# Tuning a nanobody against a DUF2815 domain-containing protein

The starting design is a 122-residue nanobody that lies against its target, a DUF2815 domain-containing protein, using its framework as well as CDR2 and CDR3.

Target sequence: MAVNTYTIKNARLLFRNFAGEKDRFGNTARTFCVILPDDAVDDFRTEGFNIKTLKPRDDTEEPLPYIKVKVNFGGRPPKIVSIIGRTRTLLNEQTVGALDFADLERADIALRPYHGRTQAGVEFCSAYLDKGFFTIVEDELEAMYAEDADTEEVPF

Starting design: EVQLVESGGGLVQPGGSLRLSCAASGFTFSSYNMGWFRQAPGQEREFVAWINGKTGTTYYSDSAKGRFTISRDNAKNTVYLQMNSLKPEDTGVYFCAKDVSTSNNIGSFSSWGQGTQVTVSS

Modelled complex:
Amino acid sequence: MAVNTYTIKNARLLFRNFAGEKDRFGNTARTFCVILPDDAVDDFRTEGFNIKTLKPRDDTEEPLPYIKVKVNFGGRPPKIVSIIGRTRTLLNEQTVGALDFADLERADIALRPYHGRTQAGVEFCSAYLDKGFFTIVEDELEAMYAEDADTEEVPF
Amino acid sequence: EVQLVESGGGLVQPGGSLRLSCAASGFTFSSYNMGWFRQAPGQEREFVAWINGKTGTTYYSDSAKGRFTISRDNAKNTVYLQMNSLKPEDTGVYFCAKDVSTSNNIGSFSSWGQGTQVTVSS
């Protein structure tokens, strides 16, 4: 069966942990959060995602709805591409952690739902990264010299 | 070396208050955004509050809004969490964390304190 996918273009990411750094209790899950566009919230709620909210102190500012996204390299790993200038790099389990500290200019992601049930019988919906294209801000000095990398030739 | 040391935790009855402190060193404190997280055994680390280093803009989780207040004192390199109207659900270890971002957006957290225990029970 085809699995529904949800695309978020120009996504704002929060709480990035692509590296899966171990927490105090030994958990190593690779995750990040994404702010939902206003026009997507109802669809995500209907699918059953656990929508959380960042709430500003000032009630005149809008709350920011978001969901947690899991990054699982088992089975069918997500396609994760970093983009710096014209250079595209496919990231794998060993290299994806670089996204935690990247100065992201743009993120375009596709998510797939996973519907499960807890041991107590409570139904839930988790989001998994299906694919992602992460554009990283290019340093001005590095941009001057990155032109040679686009050709994959070594200039001399 | 970045160091974050939390204090102010303890045992309190439901409805009570606590003020947590986090003393920071090893970086330019006023430039960086700071957060508070909490974790109970067997649960994932949960966001509580965040404060911008330059503007003082704050964000809170659903559970913290209206009850908790994050603040900072850049002269003392200290971030605070005032917790009011405490509930048993607030029980856990509270961690101070340094955001890698200096922008007005919540980024990734690279450094964590050891945590301070908060227990809310009757």
């Amino acid at each position: 069966m085809a699995v529904n996918t949800y695309t978020i273009k120009n996504a704002r990411l929060l709480f990035r942990n692509f590296a899966g750094e171990k927490d105090r209790f030994g958990n190593t899950a690779r995750t990040f959060c994404v702010i939902l566009p206003d026009d997507a919230v109802d669809d995500f709620r209907t699918e059953g995602f656990n929508i959380k909210t960042l709430k500003p102190r000032d009630d005149t500012e809008e709350p920011l709805p978001y969901i947690k996204v899991k990054v699982n390299f088992g089975g069918r790993p997500p396609k994760i591409v970093s983009i710096i200038g014209r250079t595209r790099t496919l990231l794998n389990e060993q290299t994806v952690g670089a996204l935690d500290f990247a100065d992201l200019e743009r993120a375009d992601i596709a998510l797939r739902p996973y519907h499960g049930r807890t041991q107590a019988g409570v139904e839930f919906c988790s989001a998994y990264l299906d694919k992602g294209f992460f554009t990283i801000v290019e340093d001005e000095l590095e941009a001057m010299y990155a032109e040679d990398a686009d050709t994959e030739e070594v200039p001399f | 070396e970045v160091q974050l040391v939390e204090s102010g935790g303890g045992l309190v009855q439901p409805g009570g208050s606590l003020r947590l402190s986090c003393a920071a060193s090893g970086f330019t404190f006023s430039s960086y955004n700071m957060g508070w997280f909490r974790q109970a055994p067997g649960q994932e680390r949960e966001f509580v509050a965040w404060i911008n280093g330059k503007t003082g803009t704050t964000y809170y989780s659903d559970s913290a809004k209206g009850r908790f207040t994050i603040s900072r004192d850049n002269a003392k390199n200290t971030v605070y969490l005032q917790m009011n109207s405490l509930k048993p659900e607030d029980t856990g270890v509270y961690f101070c964390a340094k955001d890698v971002s200096t922008s007005n957006n919540i980024g990734s957290f690279s450094s964590w304190g050891q945590g301070t225990q908060v227990t809310v029970s009757s």

Numbering is sequential along each chain, not by antibody convention. Binder F37, F47, I106 and F109 gather around target F15, while binder Y59 rests on target L54, P56 and L64. Binder E44, D62 and K65 form salt bridges with target K68, K55 and D59, respectively.

All structures and binding effects here are computed, so experiments might show something different. Each round mutates the template, the best design so far.

## Round 1: Y59T

Problem: Does Y59T weaken or strengthen the binder's grip?

Solution: It greatly weakens the predicted grip. The CDR2 tyrosine covers target L54, P56 and L64, a nonpolar patch that threonine is probably too short to span. The variant cannot be placed reliably.

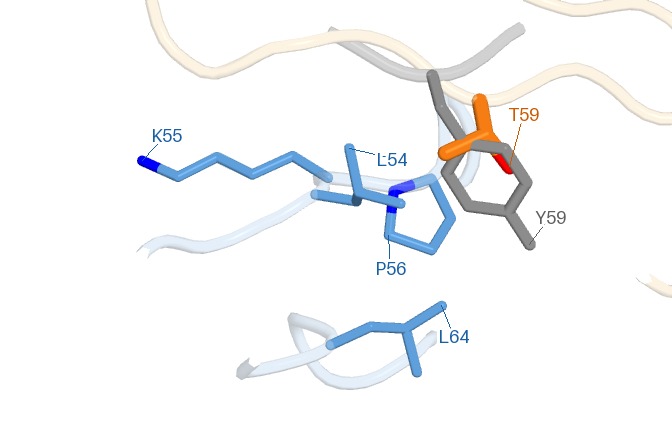
Y59T, with the old side chain gray, the new one orange, and target L54, K55, P56 and L64 blue. Throughout, dashed lines are the polar contacts of just the one model drawn; some don't hold up in repeat predictions, and the text doesn't count them.

## Round 2: I106F+S108M

Problem: Should I106F+S108M be avoided?

Solution: Not necessarily; it is predicted to be neutral, and the template stays. In CDR3, F106 keeps target L14 and L54 but trades F15 for L64, while position 108 shifts from target R16 to F101. Binder N105 loses its hydrogen bond to target R12. Gains and losses may cancel.

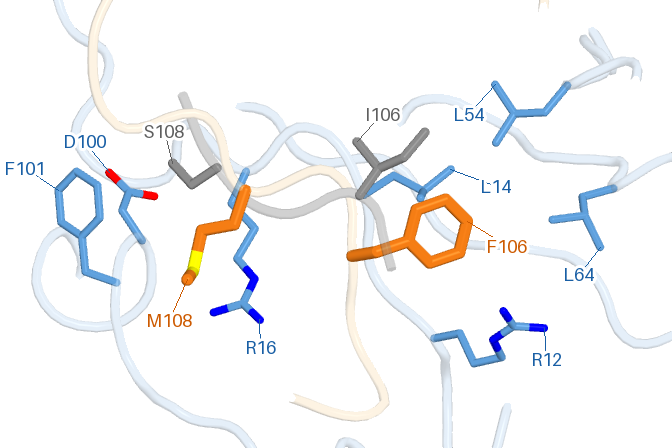
I106F+S108M with target R12, L14, R16, L54, L64 and F101.

## Round 3: Y59N+F109M

Problem: How does Y59N+F109M fare against the template?

Solution: It fares worse in the prediction. Two rings disappear, one from the target's L54 patch and one, in CDR3, from target F15. No dependable pose emerges, and the mutations' effects cannot be separated.

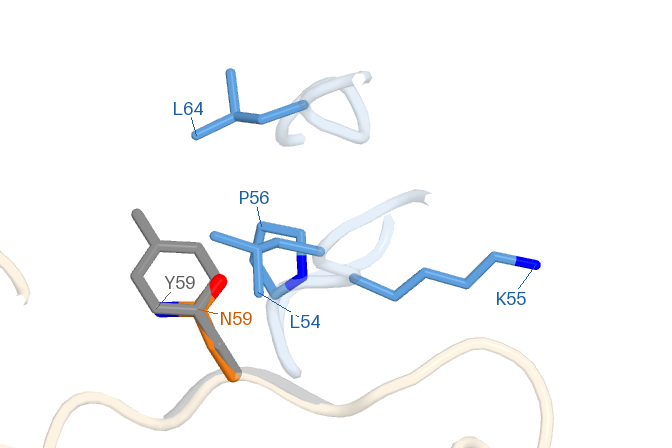
Y59N with target L54, K55, P56 and L64.

## Round 4: Y59R+F109W

Problem: Does Y59R+F109W weaken the interaction?

Solution: Yes, the modelled interaction is far weaker, with an uncertain pose. Arginine brings charge to the target's nonpolar L54 patch, and tryptophan may crowd target F15. Either could be responsible.

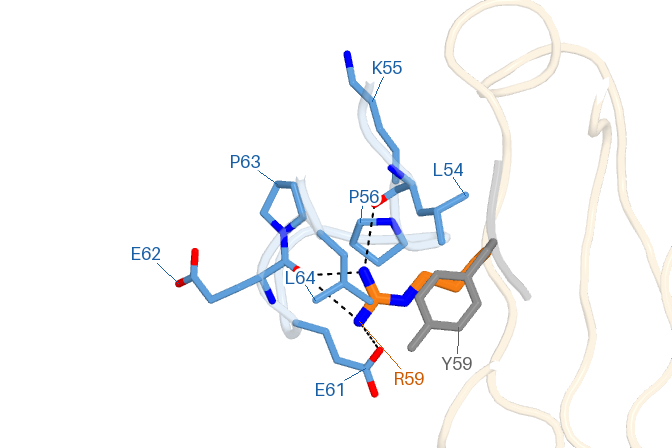
Y59R with target L54, P56, E61, E62 and L64.

## Round 5: F109D

Problem: Does F109D tighten or loosen the grip?

Solution: It loosens the computed grip. The phenylalanine lies against target F15, and aspartate would put a charge in that aromatic cluster, which may explain why no convincing pose forms.

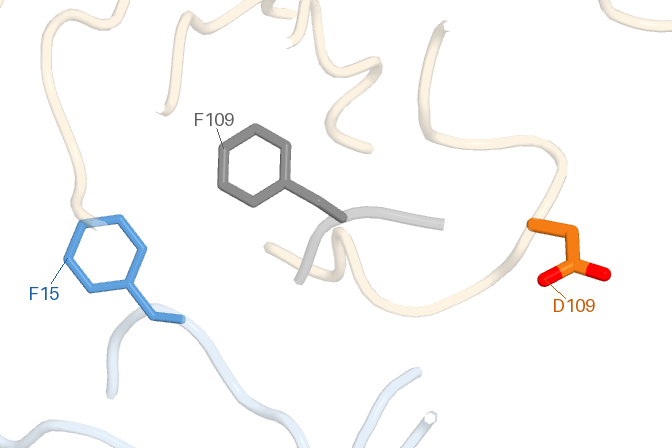
F109D, laid onto the earlier design's pose, with target F15.

## Round 6: Y59E+V100W

Problem: Should Y59E+V100W be avoided?

Solution: Yes, predicted binding drops sharply. Glutamate probably suits the target's L54 patch poorly, and tryptophan may be too bulky where CDR3's V100 meets target F101. Without a reliable pose, neither can be singled out.

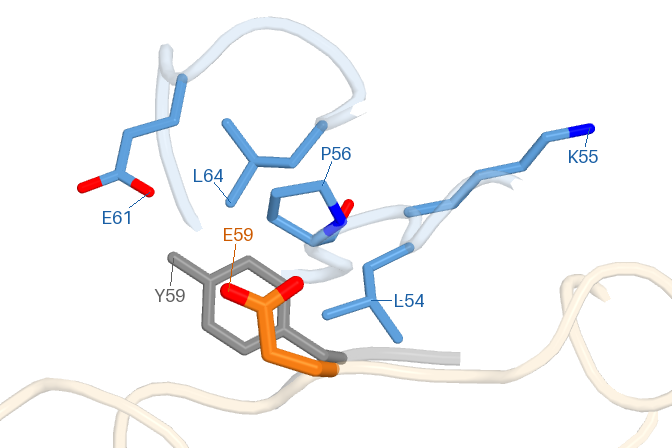
Y59E with target L54, P56, E61 and L64.

## Round 7: Y59V+V100M

Problem: How does Y59V+V100M compare with the template?

Solution: It is predicted to fare far worse, and its placement is unresolved. Valine is nonpolar but probably lacks tyrosine's reach across target L54, P56 and L64. Methionine, replacing the valine beside target F101, may also contribute.

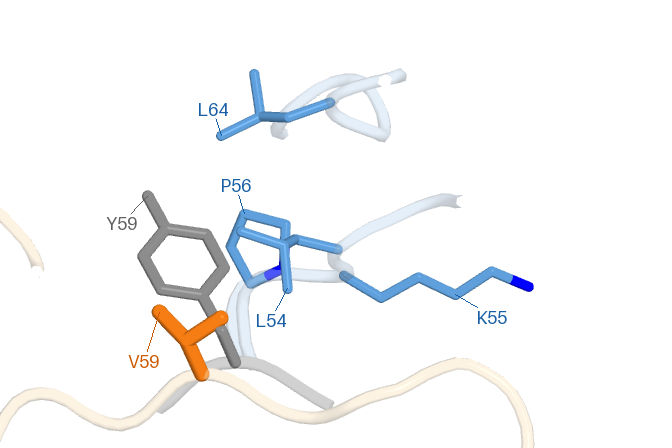
Y59V with target L54, K55, P56 and L64.

## Round 8: V100D+I106M

Problem: Does V100D+I106M weaken the interaction?

Solution: No, the modelled interaction is essentially unaffected, and the template stays. Binder M106 keeps isoleucine's contacts with target L14, F15 and L54. The new aspartate only grazes target D100 and F101, suggesting that valine's packing on F101 is dispensable.

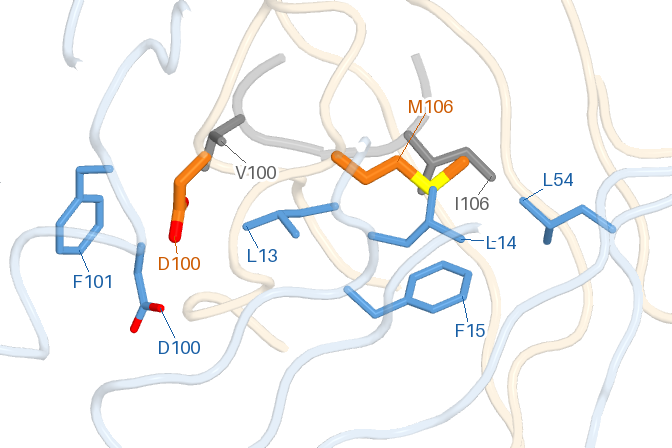
V100D+I106M with target L14, F15, L54, D100 and F101.

## Round 9: N52S+S110D

Problem: Does N52S+S110D weaken or strengthen the grip?

Solution: It strengthens the predicted grip, and both mutations enter the template. Position 52, in CDR2, has no lasting target contact before or after, and CDR3's D110 lies against target F101 as serine did. Binder D62 gains a hydrogen bond to target T53, while binder N105 loses its bond to target R12. These contacts neither explain the gain clearly nor show which mutation supplies it.

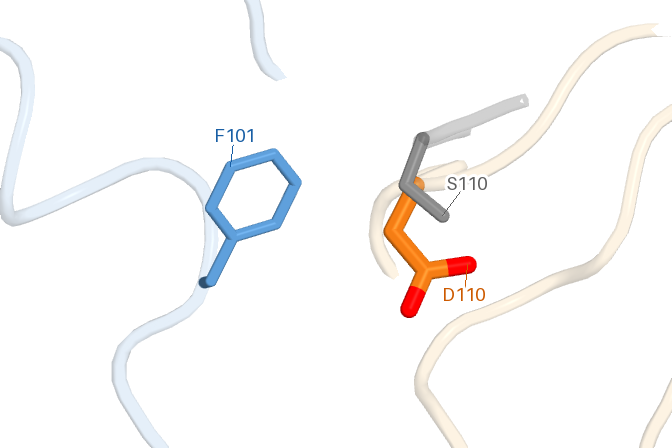
S110D with target F101.

## Round 10: S108D+D110V

Problem: Should S108D+D110V be avoided?

Solution: Yes, computed binding falls steeply. In this template, binder S108 hydrogen-bonds to the target D100 backbone and touches F101. D108 instead bonds to the target F15 backbone and forms a salt bridge with R16, while V110 loses hold of target F101. The new salt bridge apparently cannot repay those losses.

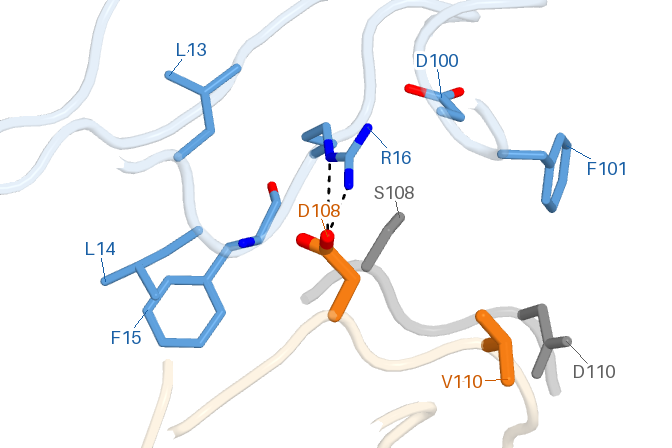
S108D+D110V with target F15, R16, D100 and F101.

## Round 11: Y59F

Problem: How does Y59F fare against the template?

Solution: It fares worse in the model. The ring still covers target L54, P56 and L64, so the contacts do not explain the loss. Tyrosine's hydroxyl seems to matter, perhaps by suiting a partly exposed position.

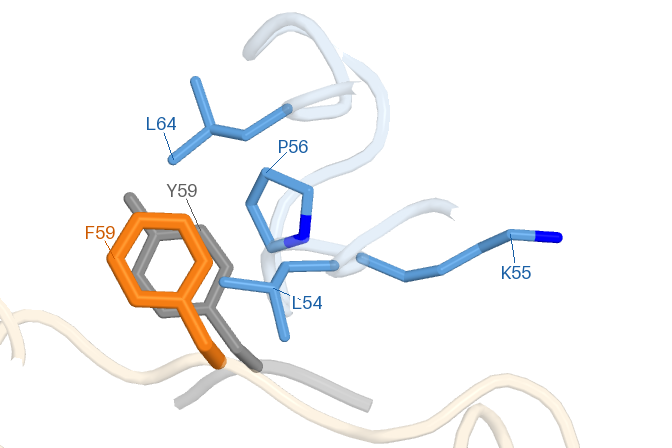
Y59F with target L54, K55, P56 and L64.

## Round 12: F109Y

Problem: Does F109Y weaken the interaction?

Solution: Yes, the predicted interaction weakens greatly, leaving no trustworthy pose. The site against target F15 may offer an added hydroxyl neither room nor a hydrogen-bond partner.

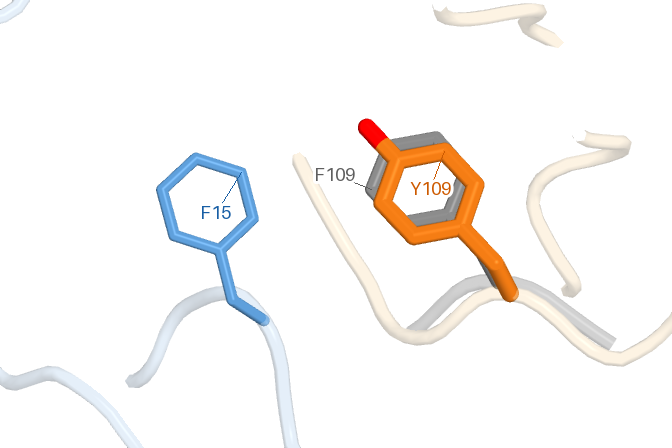
F109Y with target F15.

## Round 13: T58Y

Problem: Does T58Y tighten or loosen the grip?

Solution: The modelled grip is much looser. The CDR2 threonine only brushes target K55, P56 and R57, whereas tyrosine settles against R57. That contact does not explain the drop, though the bulk might disturb neighbouring binder Y59 and Y60.

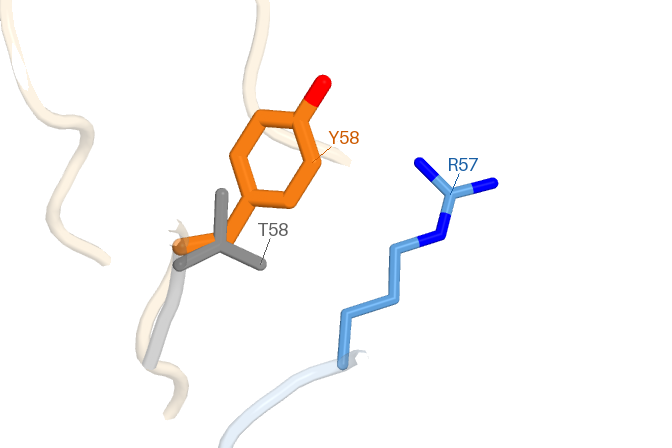
T58Y with target R57.

## Round 14: Y59I

Problem: Should Y59I be avoided?

Solution: Yes, expected binding drops heavily, and the pose becomes uncertain. Branched isoleucine probably cannot replace a flat ring across target L54, P56 and L64, so nonpolar character alone seems insufficient.

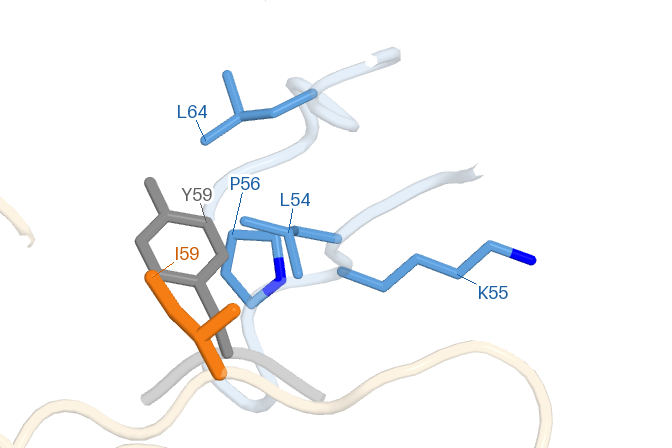
Y59I with target L54, K55, P56 and L64.

## Round 15: T55D

Problem: How does T55D compare with the template?

Solution: It is predicted to fare better and is carried forward. Neither side chain at this CDR2 position touches the target consistently, but binder N105 regains its hydrogen bond to target R12. The benefit may be indirect, through loop shape or longer-range attraction to the target's basic residues.

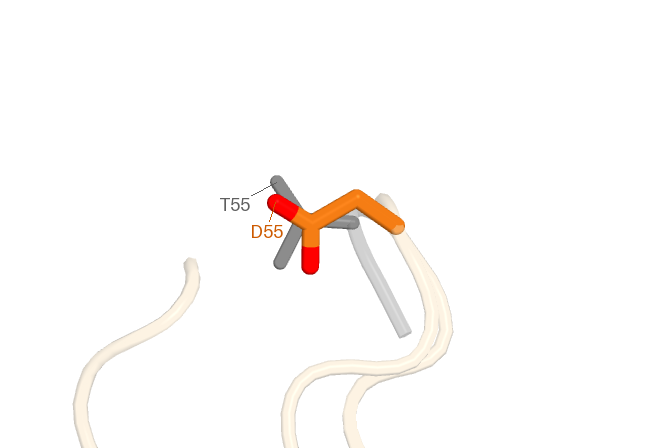
T55D, with no target residue close enough to draw.

## Round 16: N104Y

Problem: Does N104Y weaken the interaction?

Solution: Yes, the computed interaction weakens. Neither asparagine nor tyrosine makes a persistent target contact here, so the cause is unclear. The larger ring might alter the shape of CDR3.

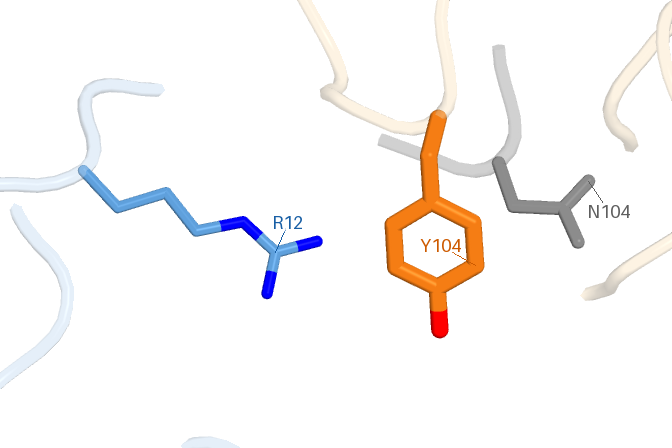
N104Y with target R12.

## The final design

The best design is N52S+T55D+S110D, predicted to bind far better than the start, with a confidently modelled interface.

Final design: EVQLVESGGGLVQPGGSLRLSCAASGFTFSSYNMGWFRQAPGQEREFVAWISGKDGTTYYSDSAKGRFTISRDNAKNTVYLQMNSLKPEDTGVYFCAKDVSTSNNIGSFDSWGQGTQVTVSS

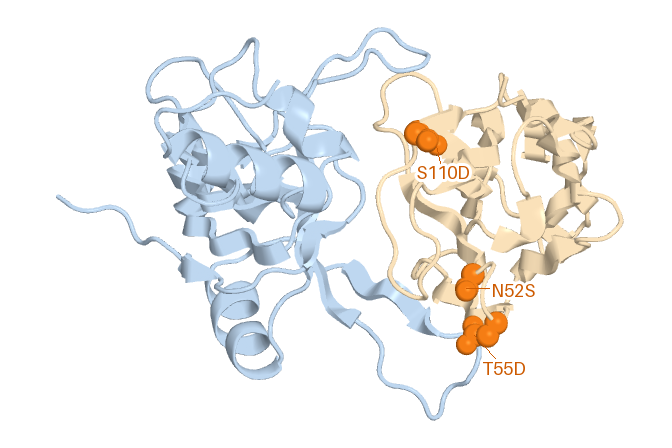
The final complex, with the target pale blue, the binder pale orange and the N52S+T55D+S110D side chains as orange spheres.

## What this target wants

The predictions favor keeping two aromatic anchors. Binder position 59 needs tyrosine over target L54, P56 and L64, where even phenylalanine falls short. Position 109 needs phenylalanine against target F15, where both aspartate and tyrosine cost predicted binding. Binder F37, F47 and the framework salt bridges persist, although no round tests them.

Binder position 106 appears to accept other large nonpolar side chains against target L14 and L54, and position 100 tolerates aspartate, though both findings come from paired mutations. The predictions also favor keeping binder positions 108 and 110 against target F101, as serine and aspartate are in the final design.

The modelled gains come from small polar or acidic side chains outside the aromatic core: N52S+S110D as a pair, and T55D alone. The predictions argue against replacing either anchor, placing tyrosine at binder position 58 or 104, or giving up the contacts with target D100 and F101 for a salt bridge to R16.